# A minibinder against a Polyangium STAS/SEC14 domain protein

The target was a STAS/SEC14 domain-containing protein from Polyangium.

Target sequence: MNRGPARYKHLSIMSPDSPPTVLRFGDHCVRFVAPDVAIAEFRNFTNTEDVVALTDVLRAAKKREGQLFTLVDLSGVTTVPQRVRMTGARIVPDYDALAFVGAGFGLRVITEMVMRATKALSPKLSFPYAFFDDHAAALAWLQTHRRAREATAEATGLR

Starting binder: MKKNLTKEERAKEIIKLFRKAFSFVPEDKLDELEKDLKKILKEFADIISDEDILEDFYKAIEGD

Co-folded model of the target and the binder:
Amino acid sequence: MNRGPARYKHLSIMSPDSPPTVLRFGDHCVRFVAPDVAIAEFRNFTNTEDVVALTDVLRAAKKREGQLFTLVDLSGVTTVPQRVRMTGARIVPDYDALAFVGAGFGLRVITEMVMRATKALSPKLSFPYAFFDDHAAALAWLQTHRRAREATAEATGLR
Amino acid sequence: MKKNLTKEERAKEIIKLFRKAFSFVPEDKLDELEKDLKKILKEFADIISDEDILEDFYKAIEGD
Repeated sequence: MNRGPARYKHLSIMSPDSPPTVLRFGDHCVRFVAPDVAIAEFRNFTNTEDVVALTDVLRAAKKREGQLFTLVDLSGVTTVPQRVRMTGARIVPDYDALAFVGAGFGLRVITEMVMRATKALSPKLSFPYAFFDDHAAALAWLQTHRRAREATAEATGLR
Repeated sequence: MKKNLTKEERAKEIIKLFRKAFSFVPEDKLDELEKDLKKILKEFADIISDEDILEDFYKAIEGD
């Protein structure tokens, strides 16, 4: 803020210096690499409230953008407590595609079973999901689905 | 018989742990998920031993 007069009040009404780069929820975080493409990094699961709050951000993005593509990074996760498995299965957003990264085989099995439990409890959810070793492979796969959706929208909109 | 866990015994232990870990799912749905789990474990059989899968599974649900 440089000065206070009325003309300088316009200088006082600054836009945020930059868009939020990382939103943090305990040790977890989420960032958007596009308005409809998120990267969520889960770490130490100590409670369900942080997972719910992060998921609410993803739901808001889906509602706002009409579509949502998400990479979930599990590379820092060792343990997923039962409370988190149960809560996660109940609150899964309606993704357009979901990529998991960095899960060891045991965690991949648990995550796969959480996704299948989600479908059993909420049959209307039917988005594709897949597991990858790194972010680049996951993002490329997500972009394939994003482009396919864009191509369908263009074809439907053509006259 | 129990000198070392056989492949069949390790698979049974994984399924036992799975059913406990997902006990919040209704039984009929849990039976379906168990069938899915068996299929997934077959898919992993060429990549990783059941012993390593069992160890990773224990770590993932540690503290239940």

All structures and effects described here are computed predictions, and none has been checked by experiment.

## Helix 1 and the adjoining loop

The first mutant, F22V/D56T, was predicted to be severely damaging. In the starting binder, Phe22 on helix 1 lay against target Met113 and Val114, and Asp56 on helix 3 against target Gly106. The mutant could not be placed reliably. Valine may have been too small to replace the ring, but neither change was tested alone.

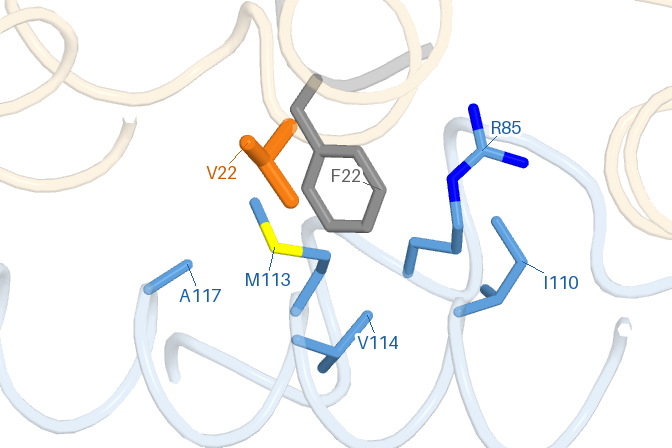
F22V near target Met113 and Val114, with the old side chain in gray, the new one in orange and target residues in blue. Only one of the repeated predictions is pictured each time, with dashes for its possible hydrogen bonds; only those that persist from model to model count as bonds in the text.

With F24W, also made in the starting binder, the modelled interface improved. The loop phenylalanine had rested on target Arg85, Met86 and Ala89; tryptophan kept these and reached Gln82 too. Its broader ring probably covered this helix better, outweighing the loss of binder Ser23's hydrogen bond to target Gln82 and binder Ala60's contact with target Ile110. This became the current lead.

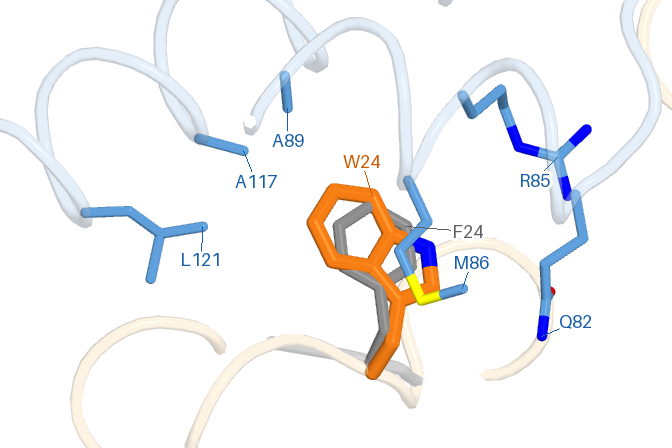
F24W beside target Gln82, Arg85, Met86 and Ala89.

## Helices 2 and 3 around target Phe105

F44Y/F57K was predicted to destabilize the complex greatly and was dropped. On helix 2, Tyr44 met target Phe105 as phenylalanine had. On helix 3, however, Phe57 had covered target Val109 and Ile110, whereas lysine only grazed Gly106 and Ile110. Putting a charge in place of a ring over this nonpolar patch was the likelier problem.

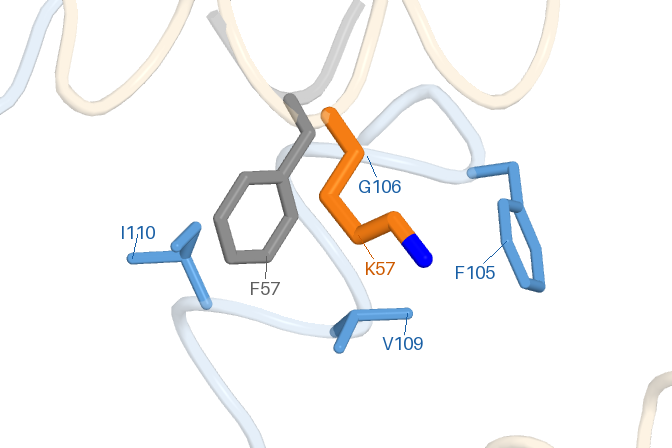
F57K facing target Gly106, Val109 and Ile110.

I40V/I48W was predicted to be tolerated, with no net change. Position 40 on helix 2 made only glancing contact with either side chain, while Trp48 kept isoleucine's contact with target Phe105 and extended to Val109. Binder Phe57 lost its hold on that same valine, so gains and losses may have cancelled. The current lead stayed as it was.

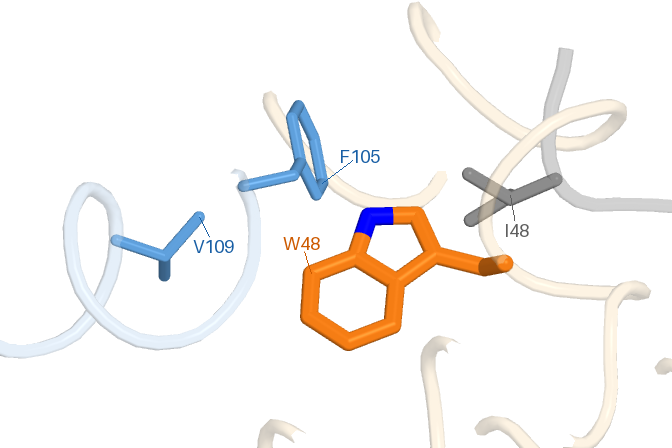
I48W near target Phe105 and Val109, with the earlier binder superimposed on the new pose.

## Contacts with target Arg85 and the Phe105 helix

A21G/I53S was predicted to be advantageous and joined Trp24 in the current lead. Gly21 on helix 1 preserved alanine's backbone hydrogen bond to target Arg85, and Ser53 on helix 3 still touched target Phe105, so the local contacts did not explain the gain. Elsewhere, binder Ile14 reached target Phe105, binder Ile40 met target Arg116, and binder Asp56 hydrogen-bonded to the backbone of target Gly106, while binder Asp64 released target Gln82 and Arg85. The smaller side chains may have let the helices settle differently.

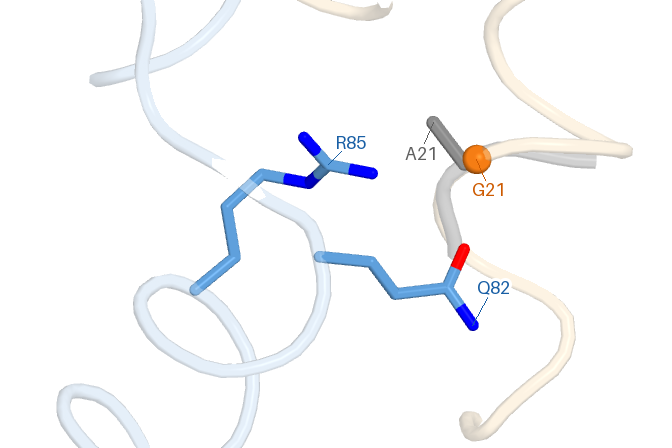
A21G next to target Gln82 and Arg85.

With I14V/I40Y/I48V, the modelled interface deteriorated sharply, and the mutant was set aside. Ile14 and Ile48 had both touched target Phe105, but neither valine held a lasting contact, and binder Phe44 came away from target Phe105 and Arg108. Tyr40 kept target Glu112 while exchanging Arg116 for Val109. Thinner hydrophobic cover around target Phe105 was a plausible cause, though the bulky tyrosine could have contributed.

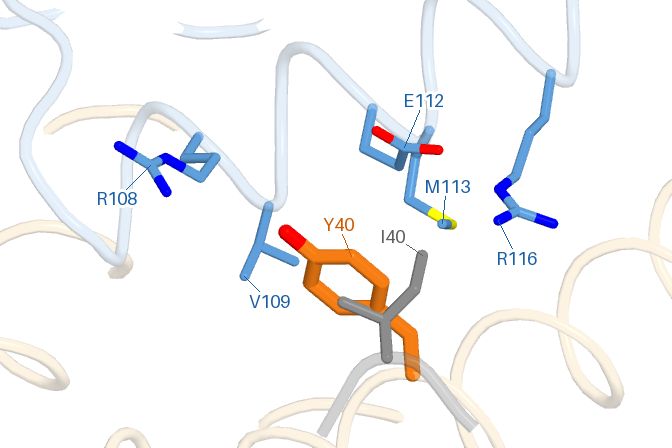
I40Y among target Val109, Glu112 and Arg116.

## Helix 3 opposite target Val109 and Ile110

F57I/G63Y was predicted to be highly damaging. Phe57 had spanned target Gly106, Val109 and Ile110, whereas isoleucine met Phe105 and Val109. Near the binder's C terminus, Tyr63 leaned on target Thr79, which glycine had only brushed. The result suggested that hydrophobicity alone was insufficient at position 57, although the tyrosine's part could not be separated out.

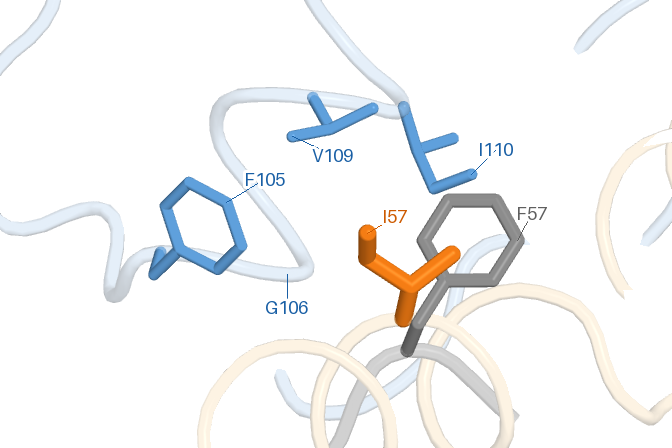
F57I with target Phe105, Gly106, Val109 and Ile110.

The single change F57S was predicted to destabilize the complex severely. Serine retained only a faint contact with target Gly106 and none with Val109 or Ile110. Binder Ile14, Leu33 and Ile40 also lost target Phe105, Met113 and Arg116, respectively. This mutant isolated position 57 and suggested that its ring helped seat the other helices as well.

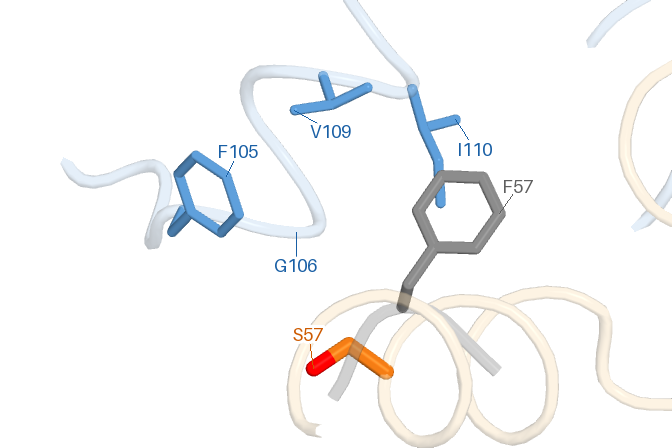
F57S opposite target Gly106, Val109 and Ile110.

For L41Y/F57T, the prediction was again a large deterioration. Leu41 on helix 2 had touched target Phe105, but tyrosine found no consistent partner. Thr57 merely skimmed target Gly106 and Ile110, presumably lacking, like serine, the bulk to replace the ring. The current lead kept Phe57 and took nothing from these mutants.

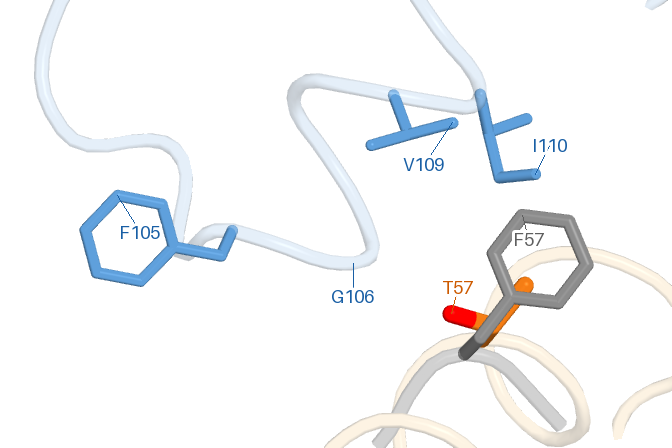
F57T alongside target Gly106, Val109 and Ile110.

## The edges of the site and the loop after helix 1

K29L/I47A, both on helix 2, was predicted to be damaging and was not kept. Leu29 added target Leu121 to lysine's contact with Ala120, and Ala47 still touched target Phe105. However, binder Leu33, Ile40 and Ala60 lost target Met113, Arg116 and Gly106, respectively. Extra contact at the edge may have come at the expense of central packing.

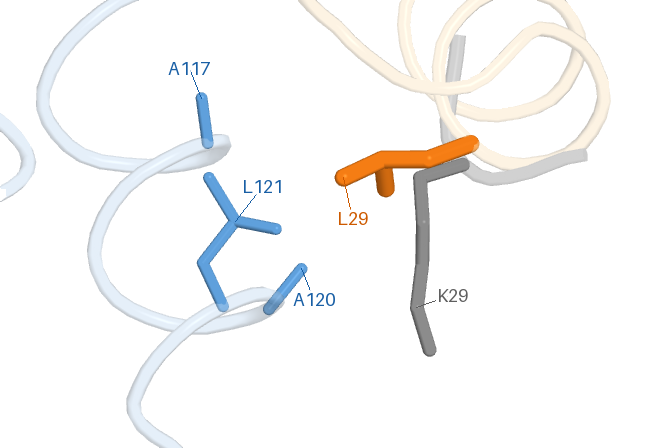
K29L near target Ala120 and Leu121.

W24H/K59E was predicted to be strongly destabilizing and was also discarded. Trp24 had covered target Gln82, Arg85, Met86 and Ala89, and the backbone of Lys59 on helix 3 had hydrogen-bonded to target Thr79. No dependable arrangement emerged for the mutant. The smaller, more polar ring at 24, the charge reversal at 59, or both could have been responsible.

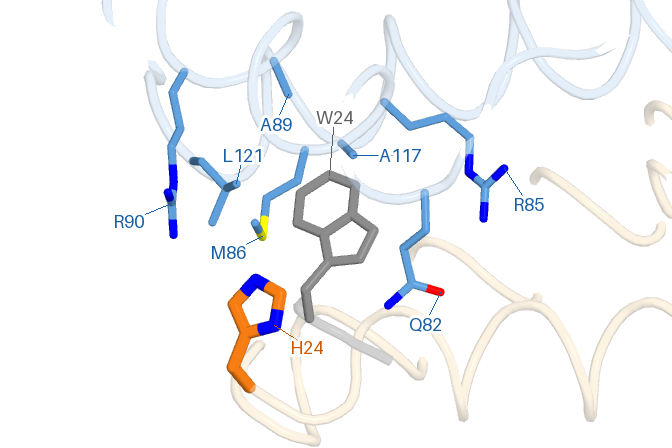
W24H superimposed on the earlier pose, with target Gln82, Arg85, Met86 and Ala89.

I48L/Y58N/K59R was predicted to stabilize the complex and became the current lead. Leu48 maintained the contact with target Phe105, and position 58 on helix 3 had no persistent partner before or after. Arg59 kept the backbone hydrogen bond to target Thr79 and also lay against Thr78. That addition might have helped, but Lys59 had reached the same threonine in mutants that brought no gain, so no single change could be credited.

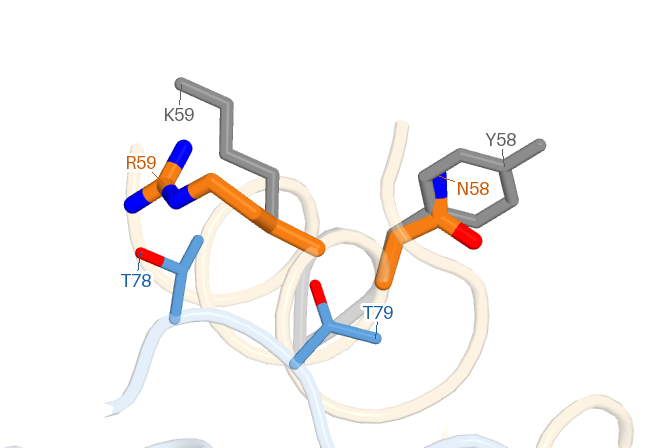
K59R and Y58N with target Thr78 and Thr79.

V25L/I61F made the modelled interface deteriorate steeply and was not retained. In the loop, Val25 had scarcely reached target Ala117, whereas leucine engaged Ala117 and Leu121. On helix 3, Phe61 still met target Arg85 and Ile110 but lacked isoleucine's backbone hydrogen bond to Arg85. The ring may have displaced the backbone, although the contacts did not fully explain so large a loss.

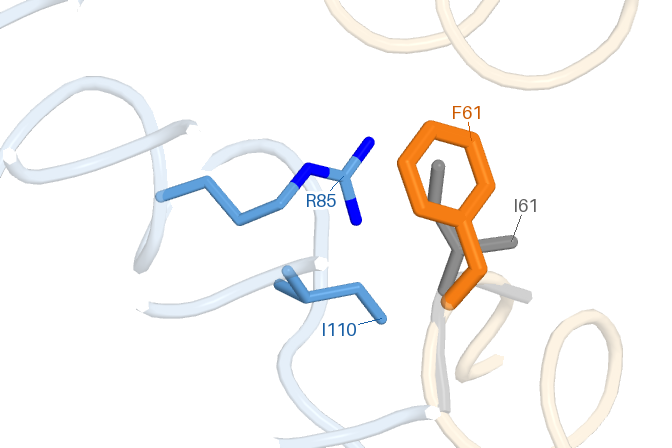
I61F beside target Arg85 and Ile110.

W24Q/A60G/E62G was predicted to be very damaging, leaving the current lead in place. The mutant had no trustworthy position on the target. Trp24 had by now also reached target Leu121; on helix 3, Ala60 had shared a backbone hydrogen bond with target Val80 and touched Gly106, while Glu62 had only grazed target Thr79. Glutamine removed a broad aromatic surface, and the glycines may have frayed the helix end.

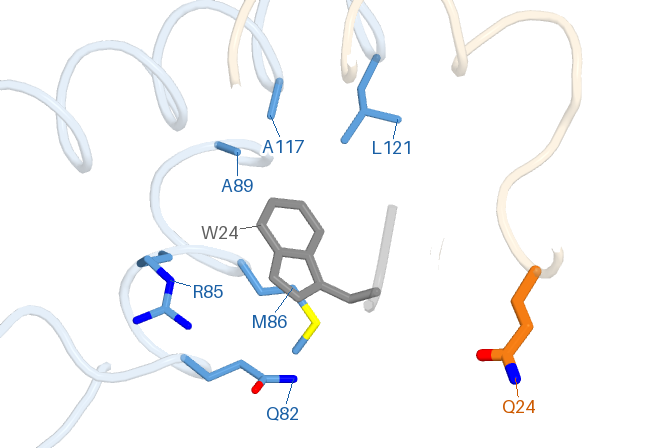
W24Q overlaid on the earlier pose, with target Arg85, Met86, Ala89 and Leu121.

G21A/W24F, which restored two starting residues, was predicted to destabilize the complex and was dropped. Ala21 kept the backbone hydrogen bond to target Arg85, but Phe24 gave up target Gln82 and Leu121. Binder Leu48 also left target Phe105, and binder Ile61 lost its hydrogen bond to target Arg85. This agreed with the earlier advantage of tryptophan, though alanine may have shared in the loss.

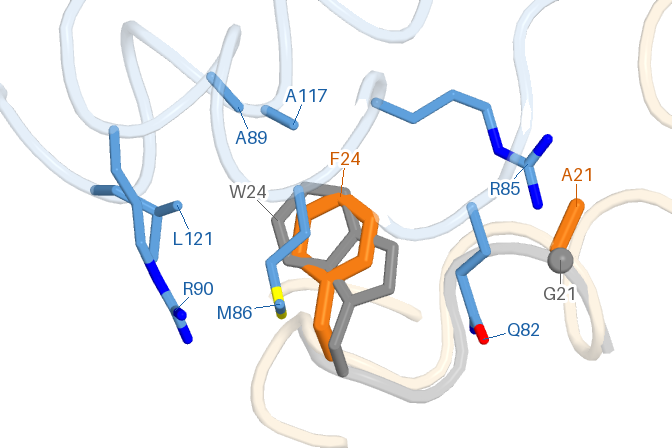
W24F and G21A near target Gln82, Arg85, Met86 and Leu121.

## From target Phe105 to Arg116

With D36Y/F57M, the modelled interface deteriorated greatly, and neither change was kept. Tyr36 on helix 2 spread over target Glu112, Met113 and Arg116 but could not form aspartate's salt bridge to that arginine. Met57 touched only target Phe105, abandoning Gly106, Val109 and Ile110. Losing either the charge pair or the flat ring could have been costly.

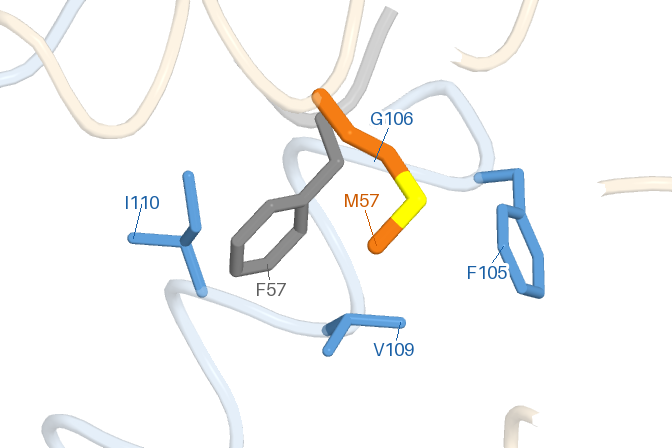
F57M with target Phe105, Gly106, Val109 and Ile110.

## The interface as a whole

The best design carried A21G/F24W/I48L/I53S/Y58N/K59R and was predicted to be far better than the start, with a confidently modelled interface.

Final binder: MKKNLTKEERAKEIIKLFRKGFSWVPEDKLDELEKDLKKILKEFADILSDEDSLEDFNRAIEGD

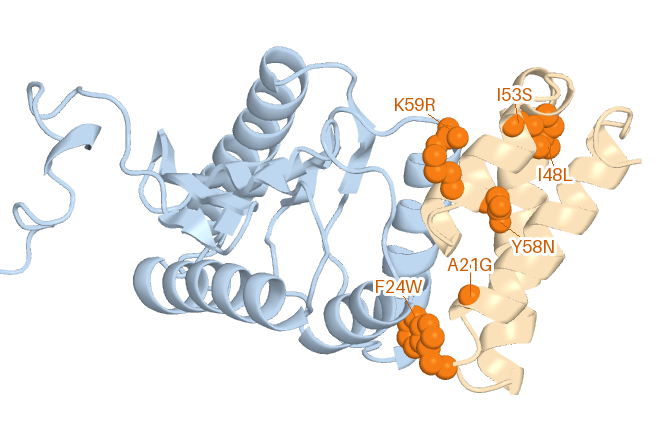
The final complex, with the target in pale blue, the binder in pale orange and side chains that differ from the start as orange spheres.

The predictions favored hydrophobic cover along the target helix from Phe105 to Leu121. Binder Phe57 lay over target Gly106, Val109 and Ile110, and every mutant replacing it fared far worse. Binder Ile14, Leu41, Phe44, Ile47 and Leu48 surrounded target Phe105, while binder Phe18, Phe22, Leu33 and Leu37 gathered around target Met113. Against target Gln82 to Ala89, tryptophan was the preferred side chain among those tried at binder position 24.

The favored polar contacts were a salt bridge from binder Asp36 to target Arg116, a hydrogen bond from binder Asp56 to target Gly106, and backbone hydrogen bonds from binder positions 21 and 59 to 61 with target Thr79, Val80 and Arg85. Although most changes were tested in combination, the predictions argued against shrinking the aromatic residues at binder positions 22, 24 and 57, thinning the cluster around target Phe105, or adding bulk at the cost of the salt bridge or those backbone bonds.